# Mutating a minibinder against an Alcaligenaceae cysteine dioxygenase family protein

The target was a cysteine dioxygenase family protein from Alcaligenaceae.

Target sequence: MIEIGNEDVETSSLLRGLVERVEAACMGAVASLPAEVGGALIECSAAGSLLRPEHRIGSASSYTRHILHADPKGRFAIVALVWQPGQYTLVHGHYTWCAYCVVQGSLQEEQYAYDRVTQQAQLTRTVDRSVGACGYGHGGTEQIHRLGNGGNEPAVSIHIYGVDGERVSTHVNRLVKAA

Starting binder: MDLKNASVPQYPKEHEKFMEKREVLTDKIYVHPHLFSKEELAELKKQLQELEDEWDEFLKQVFG

Predicted structure:
């Protein structure tokens, strides 16, 4: 008898619970949506693993996205990102609301301030994000950053984006030139 | 209509509409610049910046 059913059922049930909470937040007021999604993500991530083993597999060439859930109505997507050591994003803001939580390893977050006149971003702060570090925001130029794994071990984060699942790679990151 | 009170189903439609408008401009500016004069490209880039500024303001009004 294979024992995978208990862990698979628990992970599936926890992810389903997160999906239901995000769906509920999507039926409420738009203004509170990023905060409610962030709260749901924090609580569900703390309650157990949202990830199956295949969702922790990265690539040598770049950080990897694994779609965990795509809303049938196109309102949001839940995505695991796997970061091998040395893998970073470009400097970017966001075209839509998002939330994230680090669930394995740690990430380095370089934070930037946007100069609207020059349309460039200047590095202001670098912070370490360990397991349980979470954030959310509504997009635009107020949360410009570059995320990456500056450590020696793989890292994993879970992100929820306000886009259809087929739009995750094209309709979220707003690239910004660094000064 | 007061967009600050718009429902969540309306937001995905507004976001898609913005991305479609942006794509029309970025296709002209970055994919097919050879179809436009230097002056036309400057105007297109100005329109793109205005569109992105309007979107940033929309996000502040809705979520801020």
């Amino acid at each position: 008898m294979i024992e995978i059913g208990n862990e698979d059922v628990e992970t599936s049930s926890l992810l389903r619970g997160l999906v239901e909470r995000v769906e509920a937040a999507c039926m409420g007021a738009v203004a509170s949506l990023p905060a409610e999604v962030g709260g749901a993500l924090i609580e569900c991530s703390a309650a157990g693993s949202l990830l199956r083993p295949e969702h922790r597999i990265g690539s040598a060439s770049s950080y990897t996205r694994h779609i965990l859930h795509a809303d049938p109505k196109g309102r949001f997507a839940i995505v695991a990102l796997v970061w091998q050591p040395g893998q970073y994003t470009l400097v970017h803001g966001h075209y839509t609301w998002c939330a994230y939580c680090v669930v394995q390893g740690s990430l380095q977050e370089e934070q930037y301030a946007y100069d609207r006149v020059t349309q460039q971003a200047q590095l202001t702060r670098t912070v370490d994000r360990s397991v349980g570090a979470c954030g959310y925001g509504h997009g635009g130029t107020e949360q410009i950053h570059r995320l990456g794994n500056g450590g020696n071990e793989p890292a994993v984060s879970i992100h929820i984006y306000g886009v259809d699942g087929e739009r995750v790679s094209t309709h979220v990151n707003r690239l910004v030139k660094a000064a | 209509m007061d967009l600050k009170n718009a429902s969540v189903p309306q937001y995905p439609k507004e976001h898609e509409k913005f991305m479609e408008k942006r794509e029309v401009l970025t296709d002209k500016i970055y994919v097919h610049p050879h179809l436009f004069s230097k002056e036309e490209l400057a105007e297109l880039k100005k329109q793109l910046q205005e569109l992105e500024d309007e979107w940033d303001e929309f996000l502040k009004q809705v979520f801020g």

All structures and changes in binding described here were computed, not measured.

## Step 1: Phe18Ile, Met19Phe and Leu59Thr

Predicted binding under Phe18Ile, Met19Phe and Leu59Thr was severely impaired. Phe18 and Met19, in the binder's first helix, had rested against target Tyr95, with Met19 also reaching target His171. Leu59, in the second helix, had covered target Gly139. The variant could not be placed reliably, so its contacts were unknown. Reshaping so much nonpolar surface probably spoiled the fit.

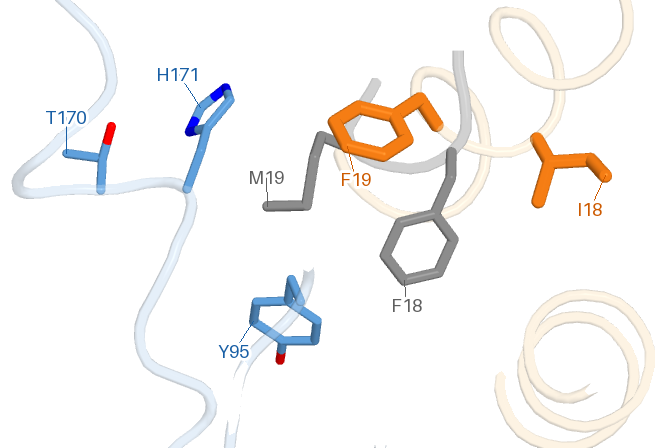
Met19Phe and Phe18Ile are overlaid on the earlier pose near target Tyr95 and His171, with old side chains gray, new ones orange and target residues blue. Dashes in these pictures mark polar contacts in a single prediction; a bond that most other predictions lack is treated as absent in the text.

## Step 2: Glu52Arg and Asp56Pro

With Glu52Arg and Asp56Pro, the modelled complex was far less stable. Both second-helix acids had formed salt bridges with target Arg174; Glu52 also hydrogen-bonded to target Tyr95, and Asp56 paired with target Arg116. No dependable pose emerged. Arginine could have been repelled by this positive patch, and proline could have distorted the helix.

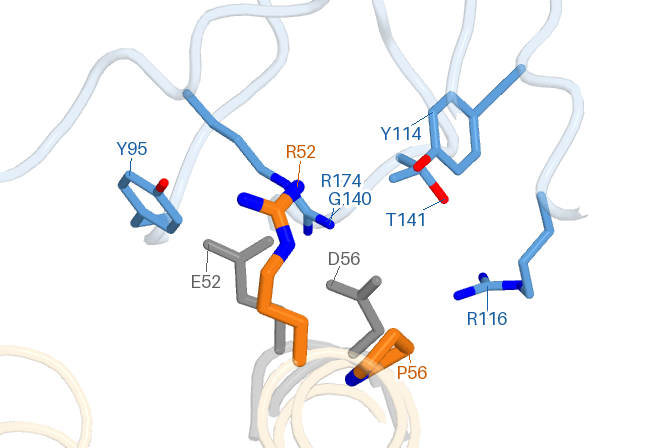
Glu52Arg and Asp56Pro are superimposed on the earlier pose beside target Tyr95, Arg116 and Arg174.

## Step 3: Tyr11Met and Phe63Asp

In silico, the Tyr11Met and Phe63Asp variant's affinity declined relative to the working design, still the starting binder. Tyr11 and Phe63, one on each helix, had both touched target Val30 and Trp97, and Phe63 also met target Pro34 and His138. The new pose was uncertain, but trading aromatic rings for a flexible chain and a charge likely suited this greasy patch poorly.

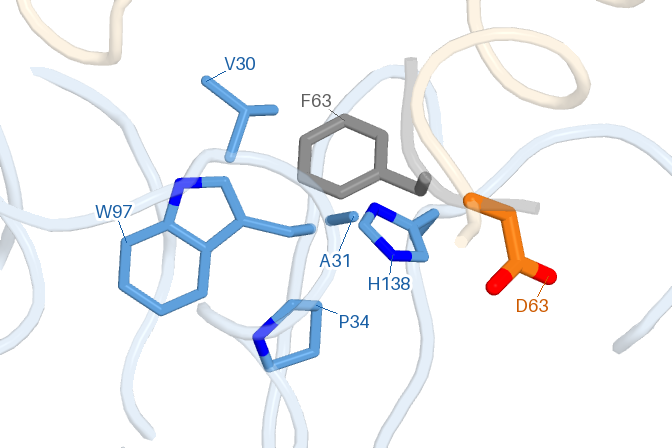
Phe63Asp is shown with target Val30, Pro34, Trp97 and His138.

## Step 4: Phe18Tyr and Asp53Glu

The predicted verdict on Phe18Tyr and Asp53Glu was reduced binding. Tyr18 kept the contact with target Tyr95, but the longer Glu53, on the second helix, lost Asp53's salt bridge to target Arg116. Binder His15 also lost its hydrogen bonds to the target backbone, and binder Glu52 its bond to Tyr95. Disturbed polar geometry was a plausible cause.

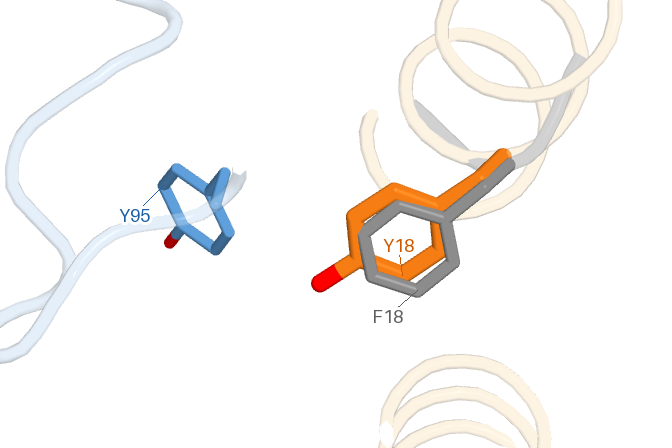
Phe18Tyr is shown beside target Tyr95.

## Step 5: Met19Leu

Binding under Met19Leu was predicted to be impaired. Methionine had lain against target Tyr95 and His171, whereas the leucine variant had no trustworthy placement. Both residues are hydrophobic, which suggested that shape mattered: an unbranched, flexible chain may have fitted those rings better.

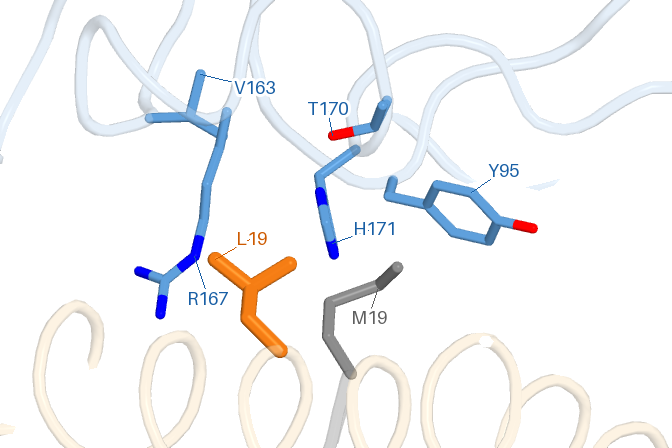
Met19Leu is shown among target Tyr95, Arg167 and His171.

## Step 6: Asn5Lys, Ala6Leu and Tyr11Phe

Once the binder acquired Asn5Lys, Ala6Leu and Tyr11Phe, the computed complex was more stable, and this became the working design. In the binder's N-terminal loop, position 5 made no lasting contact before or after. Ala6 had only grazed target Val30, but Leu6 nestled against it and formed a backbone-to-backbone hydrogen bond with it.

Phe11 gave up tyrosine's hydrogen bond to target Thr96 while staying against that residue and target Val30 and Trp97. Better nonpolar coverage around Val30 may have outweighed the lost bond, though no single mutation could be credited.

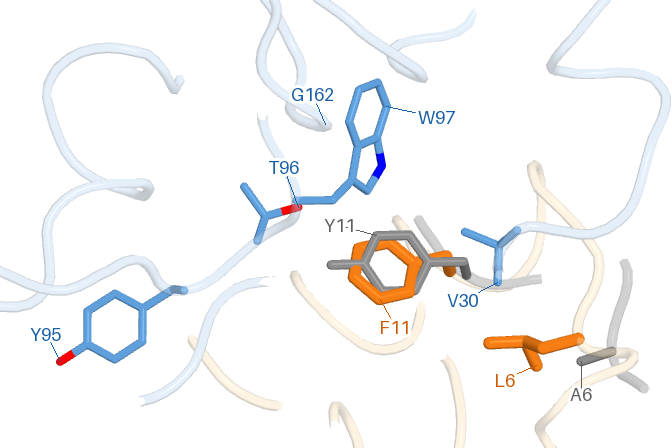
Tyr11Phe and Ala6Leu are shown with target Val30, Thr96 and Trp97.

## Step 7: Leu59Pro

In silico, the Leu59Pro variant's affinity fell far below the working design's. Leucine had covered target Gly139, where the absence of a side chain allows a close approach. The variant gave no credible pose. Proline shortens the side chain and cannot donate a backbone hydrogen bond, so it probably harmed both the contact and the helix.

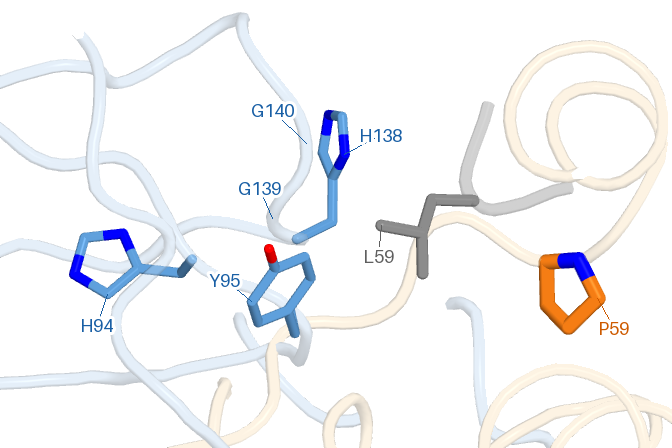
Leu59Pro is overlaid on the earlier pose near target His138, Gly139 and Gly140.

## Step 8: Pro9Met and Gln49Ile

The computed verdict on Pro9Met and Gln49Ile was improved binding, and both were carried forward. Pro9, early in the first helix, had made no persistent contact, while Met9 reached target Lys73 and Arg75, whose long aliphatic stems can accommodate a nonpolar partner. On the second helix, Ile49 touched target Gln119 as glutamine had. The added methionine contact was an appealing explanation, but isoleucine may also have contributed.

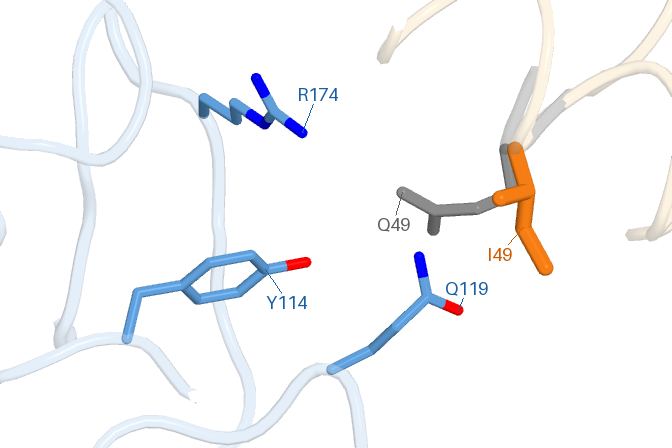
Gln49Ile is shown with target Tyr114, Gln119 and Arg174.

## Step 9: Leu6Phe

Predicted binding under Leu6Phe was preserved, and the working design kept leucine. Phe6 only brushed target Val30 and lost the backbone hydrogen bond, while binder Phe11 lost contact with target Val30 and Trp97. Meanwhile, binder Asp56 gained a salt bridge to target Arg116 and a hydrogen bond to target Thr141, which may have compensated.

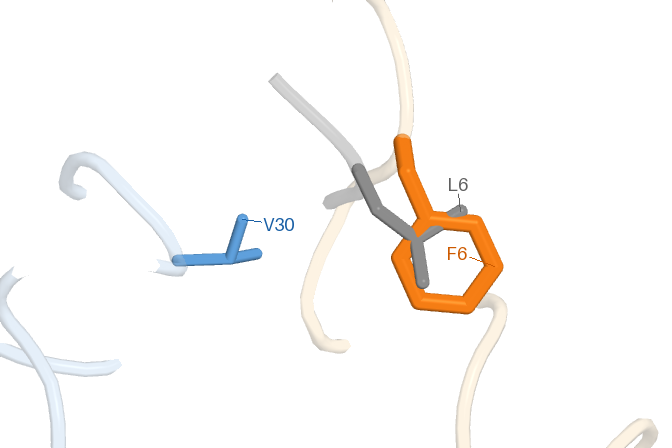
Leu6Phe is shown next to target Val30.

## Step 10: Phe11Tyr and Asp53Glu

With Phe11Tyr and Asp53Glu, the modelled complex was less stable. Tyr11 restored the hydrogen bond to target Thr96, but Glu53 gave up the salt bridge and merely skimmed target Arg116 and Gln119. As in step 4, the longer acid seemed poorly positioned, although neither step tested it alone.

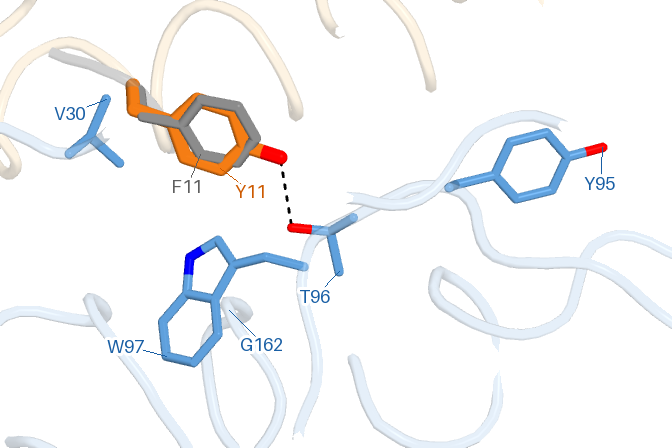
Phe11Tyr is shown with target Val30, Thr96 and Trp97.

## Step 11: Trp55Leu and Phe63Thr

In silico, the Trp55Leu and Phe63Thr variant's affinity declined sharply. Trp55, in the second helix, had hydrogen-bonded to the backbone of target Tyr95, which leucine's side chain cannot do. Threonine was likely too small to replace Phe63 across target Val30, Ala31, Pro34, Trp97 and His138. The variant's position was too uncertain to confirm either explanation.

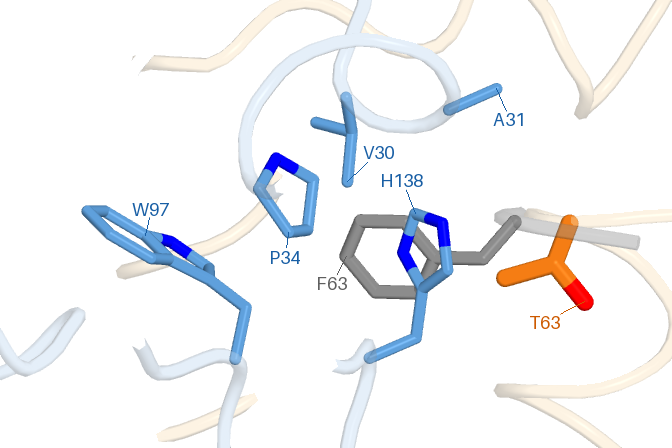
Phe63Thr is shown among target Val30, Ala31, Pro34, Trp97 and His138.

## Step 12: Lys4Phe, Met9Lys and Glu52Leu

The predicted verdict on Lys4Phe, Met9Lys and Glu52Leu was greatly reduced binding. Lys4, in the binder's loop, had hardly reached target Ala29 and Ala31. Met9 had leaned on target Lys73 and Arg75, and Glu52 had engaged target Tyr95 and Arg174. Lys9 might have been repelled by its positive neighbours, but without a reliable pose the cause remained open.

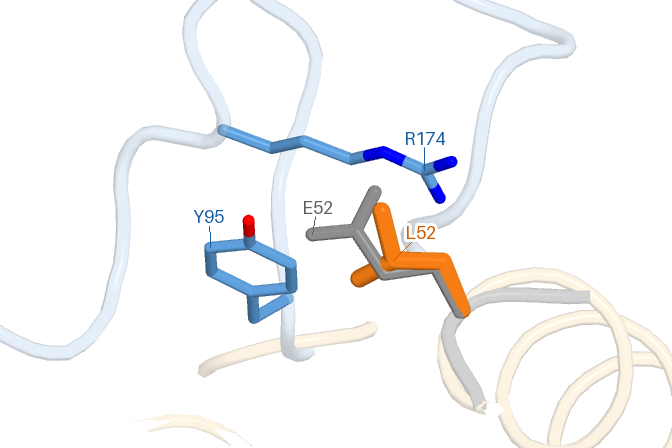
Glu52Leu is superimposed on the earlier pose beside target Tyr95 and Arg174.

## Step 13: Val8Leu, Phe11Trp and Pro12Asp

Binding under Val8Leu, Phe11Trp and Pro12Asp, all in the first helix, was computed to be impaired. Leu8 kept valine's contacts with target Cys26, Leu33 and Arg75 but lost target Val30. Trp11 retained phenylalanine's partners, and Asp12 only grazed target Arg75, forming no salt bridge. Binder Met9 lost its contacts and binder His15 its bond to the backbone of target His171, suggesting that the bulkier residues had nudged the helix.

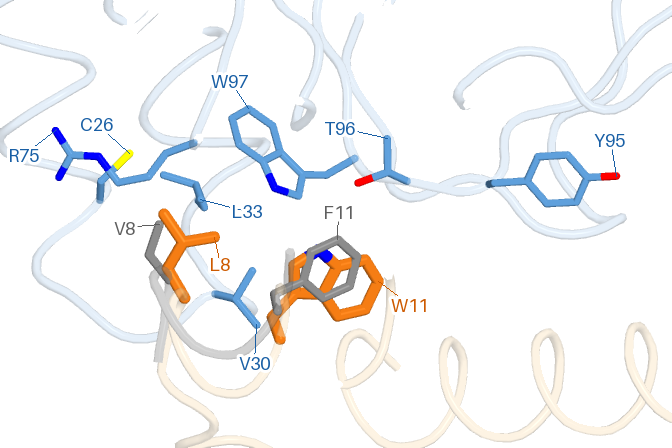
Val8Leu and Phe11Trp are shown with target Cys26, Val30, Leu33 and Trp97.

## Step 14: Pro12Lys

With Pro12Lys, the complex was predicted to be more stable, and the mutation joined the working design. Proline had made only glancing contact with target Gly74 and Arg75, whereas lysine settled against Gly74. Binder Met9 lost target Lys73, and binder Glu16 lost its salt bridge to target Arg167. The closer fit, or removing a proline from the helix, may have outweighed those losses.

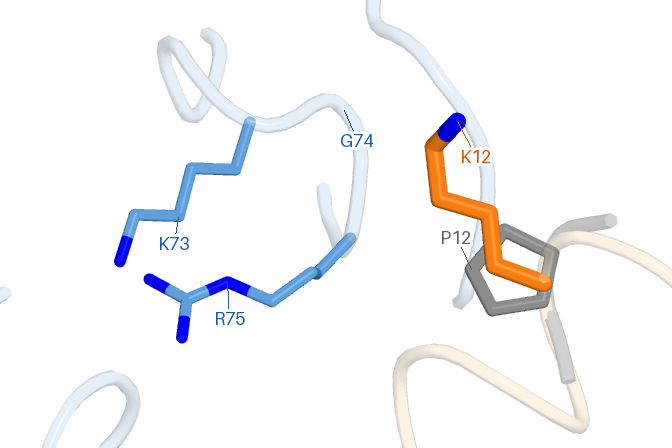
Pro12Lys is shown beside target Lys73, Gly74 and Arg75.

## Step 15: Met19Leu and Val62Ala

In silico, the Met19Leu and Val62Ala variant's affinity declined relative to the working design. Leu19 kept target His171 but traded target Tyr95 for target Arg167. Binder His15 also shifted, losing His171 and bonding to the backbone of Tyr95. Position 62, near the second helix's end, scarcely met the target either way. Together with step 5, this pointed to leucine at 19 as the likelier cause.

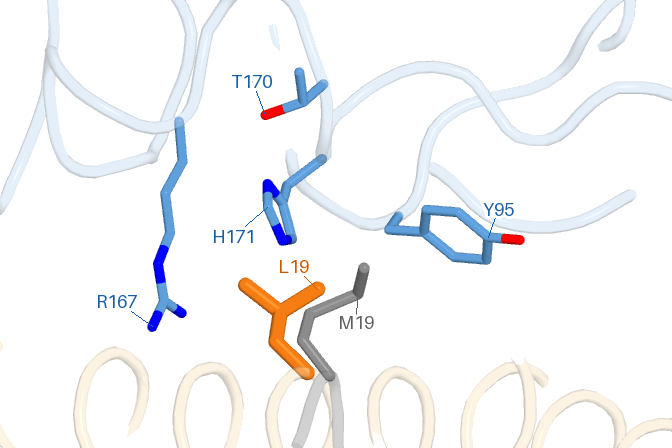
Met19Leu is shown with target Tyr95, Arg167 and His171.

## Step 16: Glu52Val

The modelled verdict on Glu52Val was essentially unchanged binding, and the working design kept glutamate. Valine lost the hydrogen bond to target Tyr95 and the salt bridge to target Arg174, which it now only brushed. Such bonds may barely repay the cost of shedding water. Their loss alone was therefore unlikely to explain steps 2 and 12.

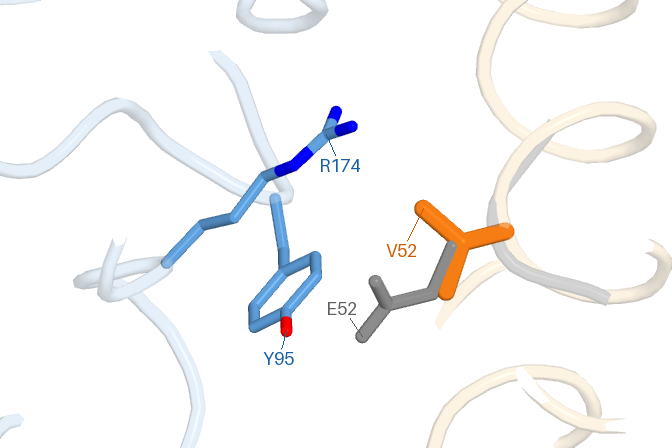
Glu52Val is shown between target Tyr95 and Arg174.

## Step 17: Val8Ile and Lys12Arg

Predicted binding under Val8Ile and Lys12Arg was preserved, and neither was adopted. Ile8 exchanged target Val30 for target Trp97. Arg12 hydrogen-bonded to the backbone of target Gly74 and touched target Arg75 and Val163, while binder Glu16 regained its salt bridge to target Arg167. The contacts did not explain why these additions brought no net benefit.

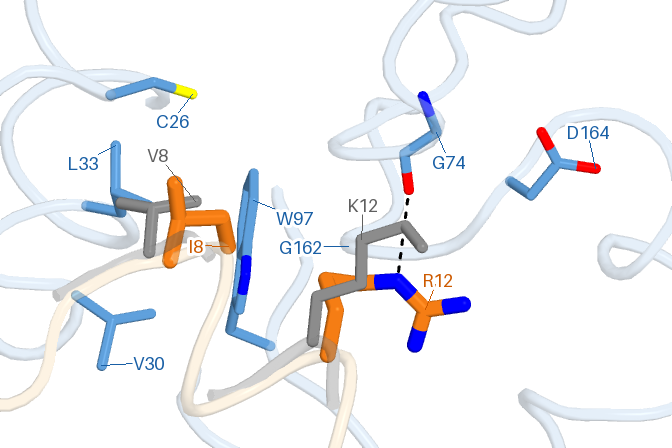
Val8Ile and Lys12Arg are shown with target Cys26, Leu33, Gly74 and Trp97.

## Step 18: Val8Trp and Phe63Leu

With Val8Trp and Phe63Leu, the computed complex was far less stable. Trp8 lost target Leu33 and reached target Gly162 instead, while Leu63 kept phenylalanine's partners except target Ala31. Binder Leu6, Met9 and Phe11 lost contact with target Val30, Arg75 and Thr96, respectively. Tryptophan may have crowded the site, though the smaller Leu63 could have shared the blame.

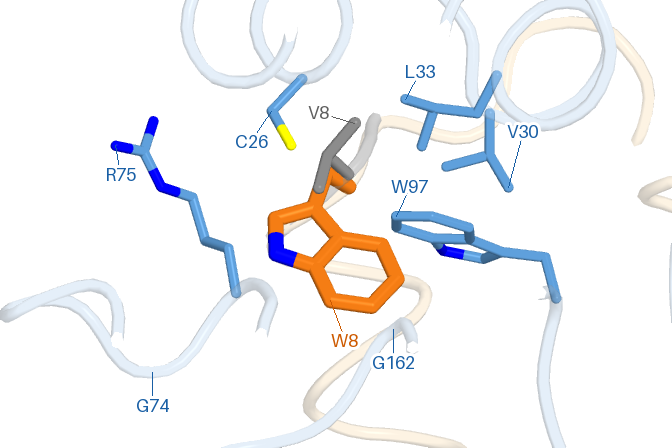
Val8Trp is shown among target Cys26, Val30, Leu33, Arg75 and Gly162.

## The best design and what this target wants

The best design came from step 14 and carried Asn5Lys, Ala6Leu, Pro9Met, Tyr11Phe, Pro12Lys and Gln49Ile. Its predicted binding was far better than the starting binder's, with a confidently modelled interface.

Final binder: MDLKKLSVMQFKKEHEKFMEKREVLTDKIYVHPHLFSKEELAELKKQLIELEDEWDEFLKQVFG

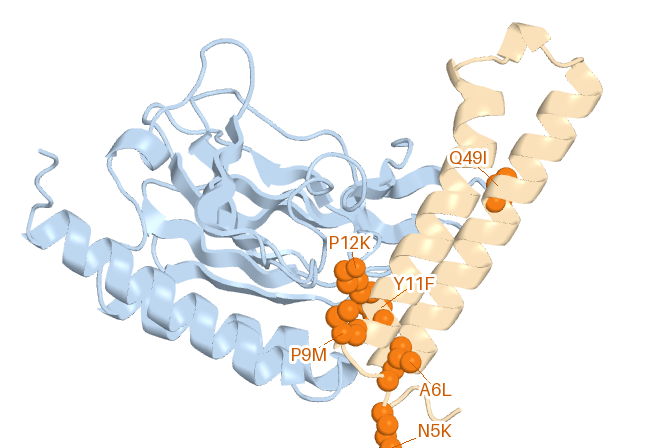
The whole final complex is shown with the target pale blue, the binder pale orange and side chains that differ from the start as orange spheres.

The predictions favored nonpolar coverage of the target's Val30 and Trp97 patch: leucine or phenylalanine at binder position 6, a compact valine or isoleucine at 8, and phenylalanine at 11 and 63. Along the target's Gly74 and Arg75 loop, they favored methionine at 9 and a long lysine or arginine at 12.

Around target Tyr95, the best design retained binder His15, Phe18, Met19, Arg22 and Trp55, with the clearest evidence for the flexible methionine. Further along, Leu59 covered target Gly139, Ile49 met target Gln119, and the short Asp53 paired with target Arg116. Binder Glu52's salt bridge appeared dispensable.

The predictions argued most directly against leucine at binder position 19 and proline at 59. With less certainty, because the mutations came in groups, they disfavored tryptophan at 8, lysine at 9, arginine at 52, glutamate at 53, proline at 56, and smaller replacements for Trp55 or Phe63.